The target is a DUF4258 domain-containing protein from Pseudomonadota.

Target sequence: MSERGVSFEDVVFALQSGGLLDDLVHPNKERYPNQRIFVVRIDDYAWLVPYVEDDKAFFLKTIIPSRKATKEYLRG

Starting nanobody, numbered sequentially along the chain: QVQLQESGGGLVQAGGSLRLSCAASGISISNLLLAWYRQTPGKQRERIAIIAVGGKTRYVDSVKGRFTISRDDAKNTMYLQMNSLIPEDTAVYYCNLNRLKVGYFPHFWGRGTQVTVSS

This is the structural model for those sequences.
């Protein structure tokens, strides 16, 4: 929702506070063979953070709210 | 100056175990993502285990159930316990930490330690 402003600063804070829920291979390996996804808890909701990696760093791509991941990782 | 000092590598027979250690200096690991990577000749370095702040871990399928990553933030050290080793685990193992910056997480690398598993 345009209603939830979550920034990369929020992602960093969550990861520093034990908020990493999972680290997944991107489901579309055909289009994104080298992309992975952090699943991150922010404000009792799960966010998907696609990223790529090279020898120098992980690079975060975007931040996507996920009702499916919230149900799967936080509510059951 | 950030430095990572690996220890515990060596030659081991198949079925055996090794424990790798990585001591960090010049930076506290307490709020960082930590990982182990390995590299075999002719291949790119691959991440085999990651451990987050709070202790959440993730492994690639080839080591899951056999390798355990852990961290001791008070000693500024992380570990890789490697059990049930097979010759395919022969590689140079690198410890790795990531600073958590907005939008990207820079890697810091150890020099690597050789693990050789004989049949």
């Amino acid at each position: 929702m345009s209603e939830r402003g979550v920034s990369f600063e929020d992602v960093v804070f969550a990861l520093q506070s034990g908020g990493l829920l999972d680290d997944l291979v991107h489901p579309n390996k055909e289009r994104y063979p080298n992309q992975r996804i952090f699943v991150v808890r922010i404000d009792d909701y799960a966010w998907l953070v696609p990223y790529v990696e090279d020898d120098k760093a992980f690079f975060l791509k975007t931040i996507i709210p996920s009702r499916k991941a919230t149900k799967e990782y936080l509510r059951g | 100056q950030v430095q990572l000092q690996e220890s515990g590598g060596g030659l081991v027979q198949a079925g055996g175990s090794l424990r790798l250690s990585c001591a960090a200096s010049g930076i506290s690991i307490s709020n960082l993502l930590l990982a182990w990577y390995r590299q075999t000749p002719g291949k790119q370095r691959e991440r085999i285990a990651i451990i987050a702040v709070g202790g959440k871990t993730r492994y690639v399928d080839s080591v899951k159930g056999r390798f355990t990553i852990s961290r001791d933030d008070a000693k500024n050290t992380m570990y890789l316990q490697m059990n049930s080793l097979i010759p395919e685990d022969t590689a140079v193992y690198y410890c790795n930490l990531n600073r958590l910056k907005v939008g990207y997480f820079p890697h810091f690398w150890g020099r690597g330690t050789q693990v050789t598993v004989s049949s």

All structures and outcomes here are computed rather than measured, so take every effect on binding as a prediction.

## Variant 1: positions 52 and 100

Here's my read on Ala52 to Leu with Leu100 to Trp: a large predicted loss in affinity. In the starting binder, Ala52 in the CDR2 loop rests against target Leu20, and Leu100 in CDR3 against target Leu15 and Gln16. The variant has no reliable modelled placement. Added bulk may be responsible, but we can't separate the substitutions. The starting design remains the incumbent, the one we build on.

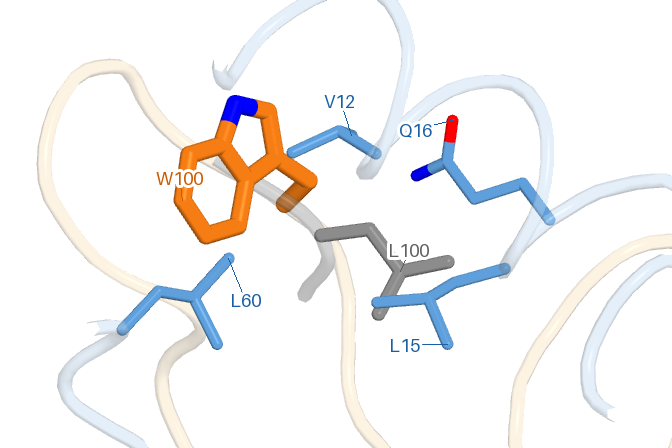
Leu100 to Trp, with the old side chain in gray, the new one in orange, and target Val12, Leu15, Gln16 and Leu60 in blue. The close-ups each come from a single predicted structure, whose polar contacts are dashed; only those that persist from model to model count as bonds in the text.

## Variant 2: position 52

One change is made to the binder: Ala52 to Phe. The predicted outcome for binding is a steep decline. Again there is no trustworthy complex to inspect. My inference is that the space beside target Leu20 suits alanine's methyl group better than an aromatic ring.

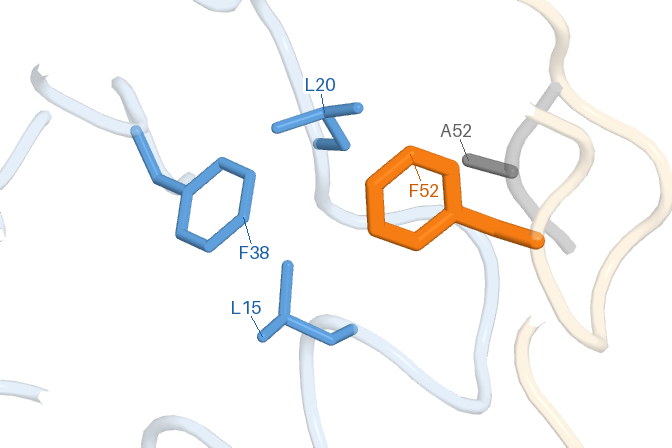
Ala52 to Phe, beside target Leu15, Leu20 and Phe38.

## Variant 3: position 107

His107 to Arg is worth a look, because it is predicted to impair binding. This CDR3 histidine lies along the target from Glu53 to Phe58, hydrogen bonding to Glu53 and to the backbone of Asp54 and Lys56. Arginine keeps the backbone bonds and forms a salt bridge with Glu53, but stops packing against Glu53 and Asp55. Binder Tyr37 also loses its packing against Glu53. Perhaps a snug fit matters more here than pairing charges.

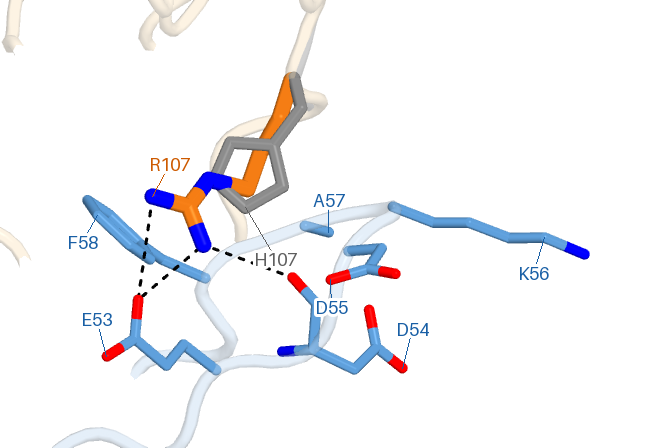
His107 to Arg, along target Glu53 through Phe58.

## Variant 4: position 105

My read on Phe105 to Val is a large loss in predicted affinity. The CDR3 phenylalanine sits among target Leu15, Phe38, Phe58 and Leu60, while its backbone bonds to that of Phe58. Valine is also hydrophobic, but probably too short to cover this patch. The variant can't be placed with confidence, so I infer that from the old contacts.

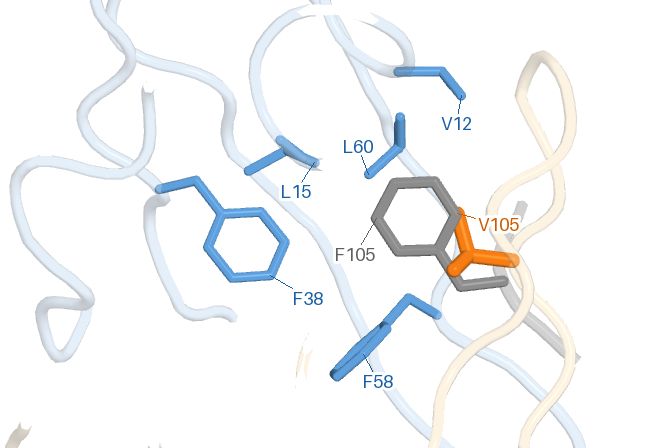
Phe105 to Val, among target Val12, Leu15, Phe38, Phe58 and Leu60.

## Variant 5: position 106

We have another substitution in CDR3: Pro106 to Glu. The computed outcome is a sharp decline in binding. Proline only grazes target Lys56 and Ala57, and the variant gives no dependable complex, so the contacts don't explain this. Proline restricts the backbone, and may hold its neighbours Phe105 and His107 in position.

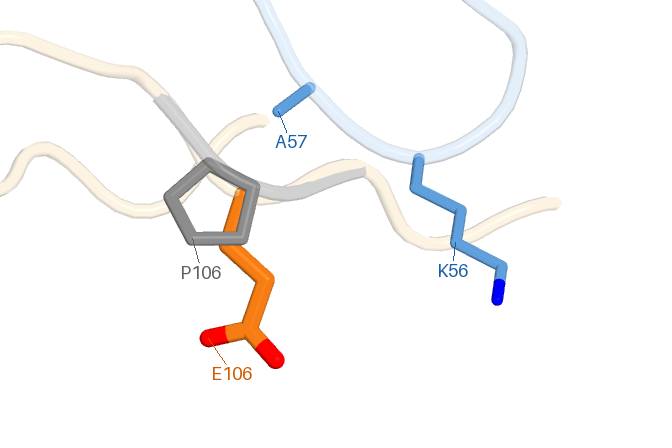
Pro106 to Glu, near target Lys56 and Ala57.

## Variant 6: positions 50 and 98

Ile50 to Tyr with Asn98 to Lys deserves a look, because the pair severely impairs predicted binding. Ile50 in CDR2 just brushes target Asp23, while Asn98 in CDR3 lies against target Phe58. No convincing bound arrangement emerges afterwards. Tyrosine might crowd the interface, or lysine might bury a charge beside a nonpolar ring, but neither is tested alone.

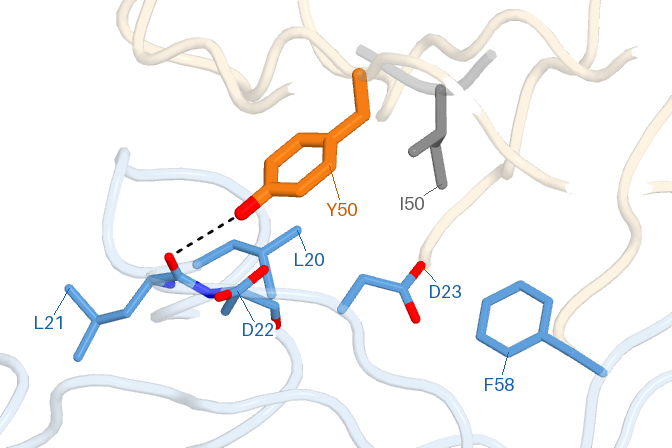
Ile50 to Tyr, with target Leu20 through Asp23 and Phe58.

## Variant 7: position 53

Here's how I read Val53 to Tyr: probably a loss in affinity, going by the prediction. This CDR2 valine touches target Gln16. Tyrosine keeps that contact and extends to Ser17, so the contacts offer no clear reason for the decline. Reaching more of the target doesn't automatically help.

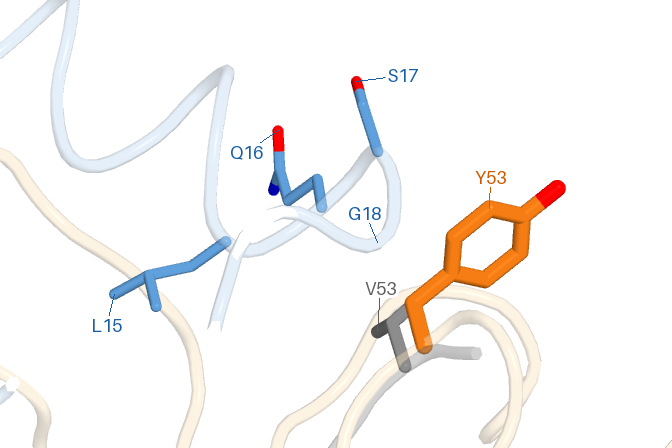
Val53 to Tyr, beside target Leu15 through Gly18.

## Variant 8: position 100

The binder takes a single substitution: Leu100 to Phe. The predicted outcome for binding is an improvement. Leucine meets Leu15 and Gln16 on a target helix. Phenylalanine retains both and reaches Val12, a helical turn away, while binder Leu33 gains contact with target Phe38. The larger, flat side chain plausibly covers the helix's hydrophobic face more fully. This variant becomes the incumbent.

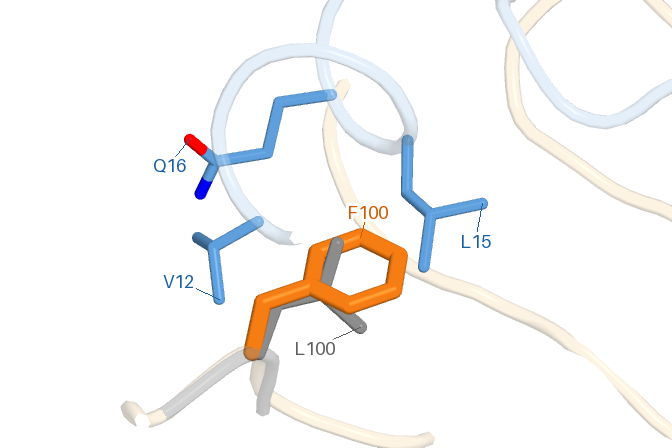
Leu100 to Phe, against target Val12, Leu15 and Gln16.

## Variant 9: positions 56 and 98

Lys56 to Met with Asn98 to Leu is worth examining, because the pair improves modelled binding. In CDR2, lysine touches target Leu21 and hydrogen bonds to its backbone. Methionine gives up that bond but lies across Leu20, Leu21 and Asp22, and binder Arg58 now bonds to the Leu21 backbone instead.

At position 98, leucine replaces a polar amide against target Phe58, a sensible match for the ring, although binder Leu33 loses contact with that ring. Either substitution could supply the gain. Both join Phe100 in the new incumbent.

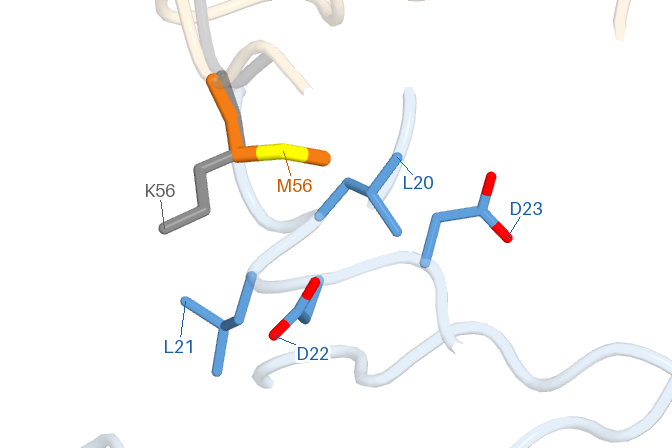
Lys56 to Met, along target Leu20 through Asp23.

## Variant 10: positions 52 and 107

My reading of Ala52 to Phe with His107 to Arg is an expected loss in affinity. Phe52 keeps alanine's contact with target Leu20 and adds Asp23 and Phe38. Arg107 again trades histidine's hydrogen bond and packing at target Glu53 for a salt bridge. Meanwhile, binder Arg47 loses its own salt bridge to Glu53, and Tyr37 its packing there. The new contacts seem to come at the expense of existing ones, and the incumbent stays.

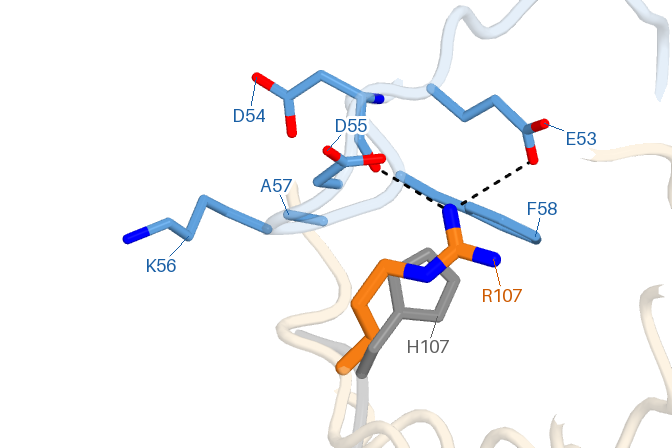
His107 to Arg, with target Glu53 through Phe58.

## Variant 11: positions 98 and 103

Two changes are made in CDR3: Leu98 to Val and Gly103 to Asn. The predicted outcome is essentially no change in binding. Valine still meets target Phe58. Asparagine preserves glycine's backbone bond with target Leu60 and adds contact with Phe8. Elsewhere, binder Arg47 and His107 lose their polar links to target Glu53, while His107 gains a bond to the Asp55 backbone. Gains and losses may cancel, and neither substitution is kept.

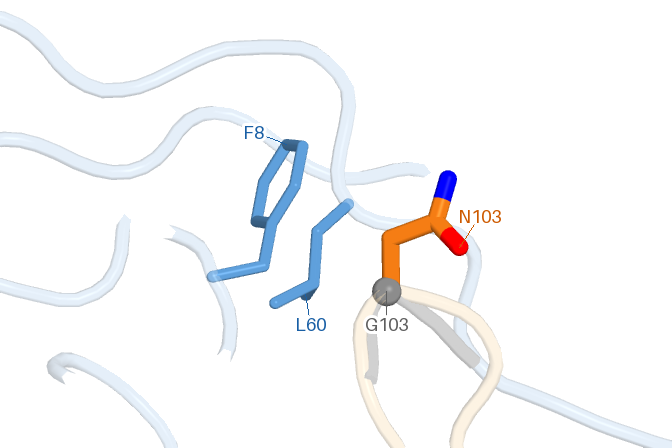
Gly103 to Asn, near target Phe8 and Leu60.

## Variant 12: position 105

Phe105 to Val merits a look in the current incumbent, because it weakens predicted binding here too. Valine keeps the backbone bond and packing with target Phe58, but lacks the ring's contacts with Val12, Leu15, Phe38 and Leu60. This supports the idea that backbone pairing needs the help of a side chain large enough to span the target's helix and strands.

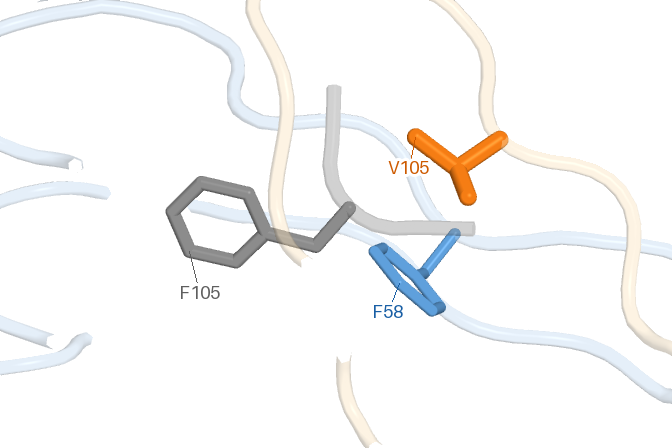
Phe105 to Val beside target Phe58, with the old binder laid onto the new pose.

## Variant 13: position 54

Here's my read on Gly54 to Asn: a predicted loss in affinity. This CDR2 glycine hardly reaches target Gly18. Asparagine packs there and hydrogen bonds to the backbone of Gly18 and Leu20, but binder Arg58 loses its bond to target Leu21. The new bonds may not repay that loss, or the cost of stripping water from an amide.

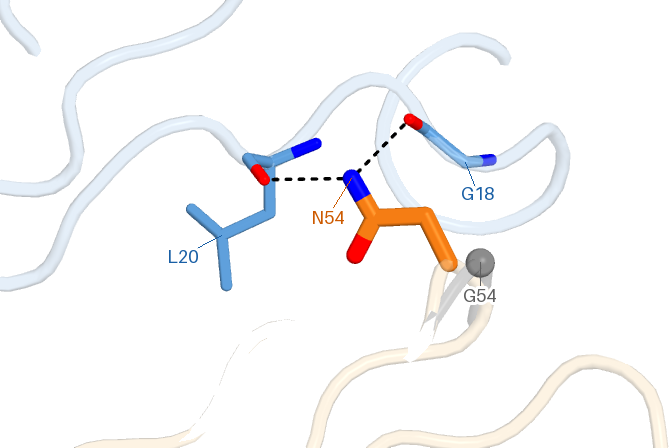
Gly54 to Asn, beside target Gly18 and Leu20.

## Variant 14: positions 31 and 52

The binder receives two substitutions: Asn31 to Thr and Ala52 to Phe. The computed outcome is a large decline in binding. Position 31 in CDR1 only skims target Gln16, before and after. Phe52 keeps target Leu20 and adds Phe38, but binder Leu33 loses contact with Phe38. Hydrogen bonds from binder Arg47 to target Tyr51 and from binder Arg58 to target Leu21 also disappear. Given variant 2, I suspect the ring, though threonine may contribute.

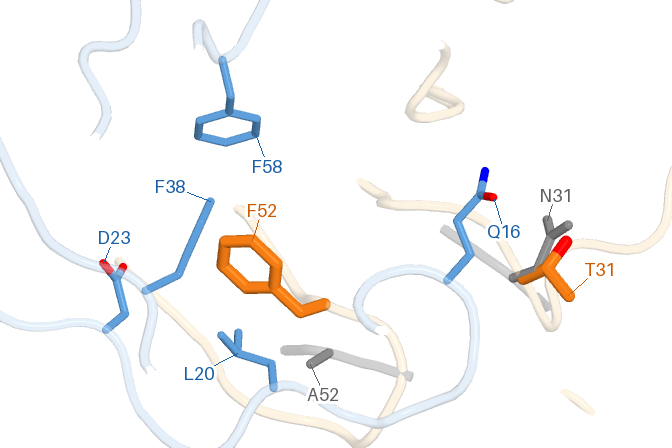
Ala52 to Phe and Asn31 to Thr, with target Gln16, Leu20, Asp23, Phe38 and Phe58.

## Variant 15: position 98

Leu98 to Tyr is worth a look, because it is expected to impair binding. Tyrosine maintains contact with target Phe58 and adds a hydrogen bond to Glu53. However, binder Gly103 loses its backbone bond with target Leu60, and binder Phe105 its contact with target Leu15. The extra bulk may shift how the rest of CDR3 sits.

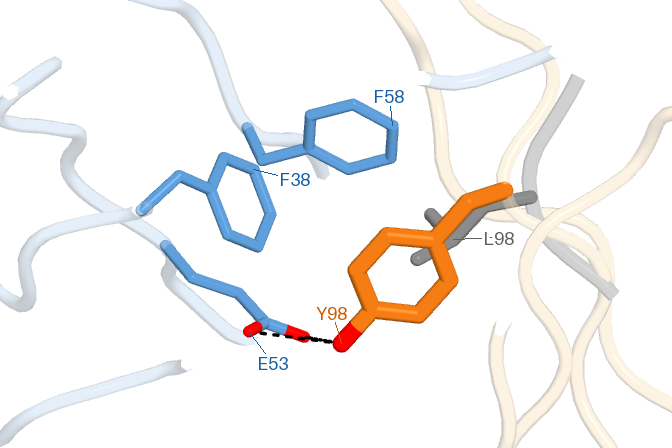
Leu98 to Tyr, among target Phe38, Glu53 and Phe58.

## Variant 16: position 58

My take on Arg58 to Lys: probably no real difference in predicted affinity. At this CDR2 position, both side chains form a salt bridge with target Asp22. Lysine drops the bond to the Leu21 backbone and packs against Asp22 instead, suggesting that the shared positive charge is the useful feature. The incumbent keeps arginine.

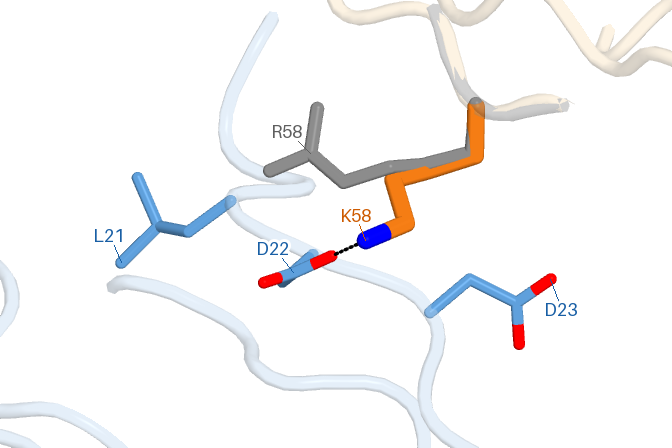
Arg58 to Lys, beside target Leu21, Asp22 and Asp23.

## Variant 17: position 56

A change is made in CDR2: Met56 to Arg. The predicted outcome for binding is a steep decline. Arginine still touches target Leu21 and bonds to the Leu20 backbone, but gives up methionine's packing against Leu20 and Asp22. Despite the nearby aspartates, it forms no salt bridge. As with the earlier lysine, a charged tip appears less suitable here than a flexible, nonpolar chain.

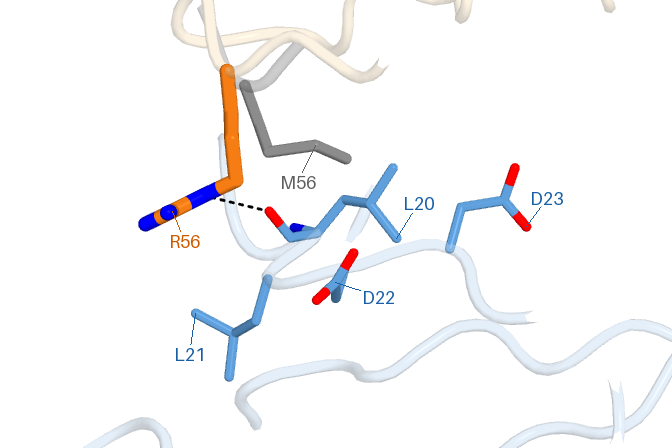
Met56 to Arg, along target Leu20 through Asp23.

## What the predictions favor

The best design overall is variant 9, carrying Lys56 to Met, Asn98 to Leu and Leu100 to Phe. It is predicted to bind far better than the start, and its interface is modelled with confidence.

Final sequence: QVQLQESGGGLVQAGGSLRLSCAASGISISNLLLAWYRQTPGKQRERIAIIAVGGMTRYVDSVKGRFTISRDDAKNTMYLQMNSLIPEDTAVYYCNLLRFKVGYFPHFWGRGTQVTVSS

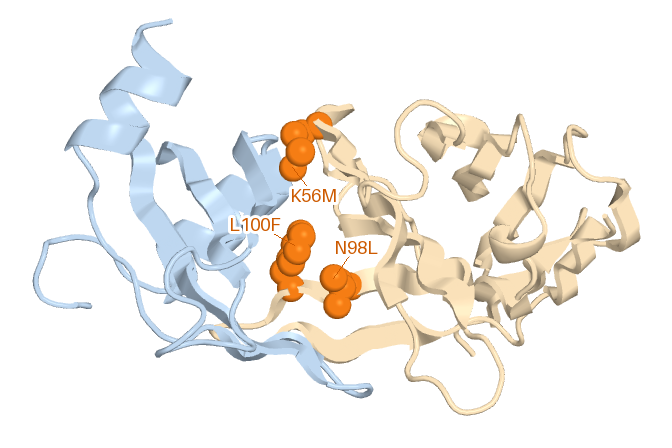
The final complex, with the target in pale blue, the binder in pale orange, and side chains that differ from the start as orange spheres.

The predictions favor hydrophobic coverage from CDR3. Binder Phe105 spans the patch formed by target Val12, Leu15, Phe38, Phe58 and Leu60, and binder Phe100 covers the helix. Position 98 appears to suit a modest nonpolar side chain against target Phe58. In CDR2, methionine is favored at 56, although its gain comes together with Leu98.

Polar contacts surround this packing. The backbones of binder Gly103, Phe105 and His107 pair with target Leu60, Phe58 and Lys56. Histidine at 107 joins framework Tyr37 and Arg47 around target Glu53, and either arginine or lysine at 58 serves target Asp22.

The predictions argue against enlarging Ala52, Val53 or Gly54, shrinking Phe105, replacing Pro106 with glutamate, and placing tyrosine at 98 or arginine at 56 or 107. They favor extending nonpolar contact where there is room, while preserving the backbone pairing along CDR3.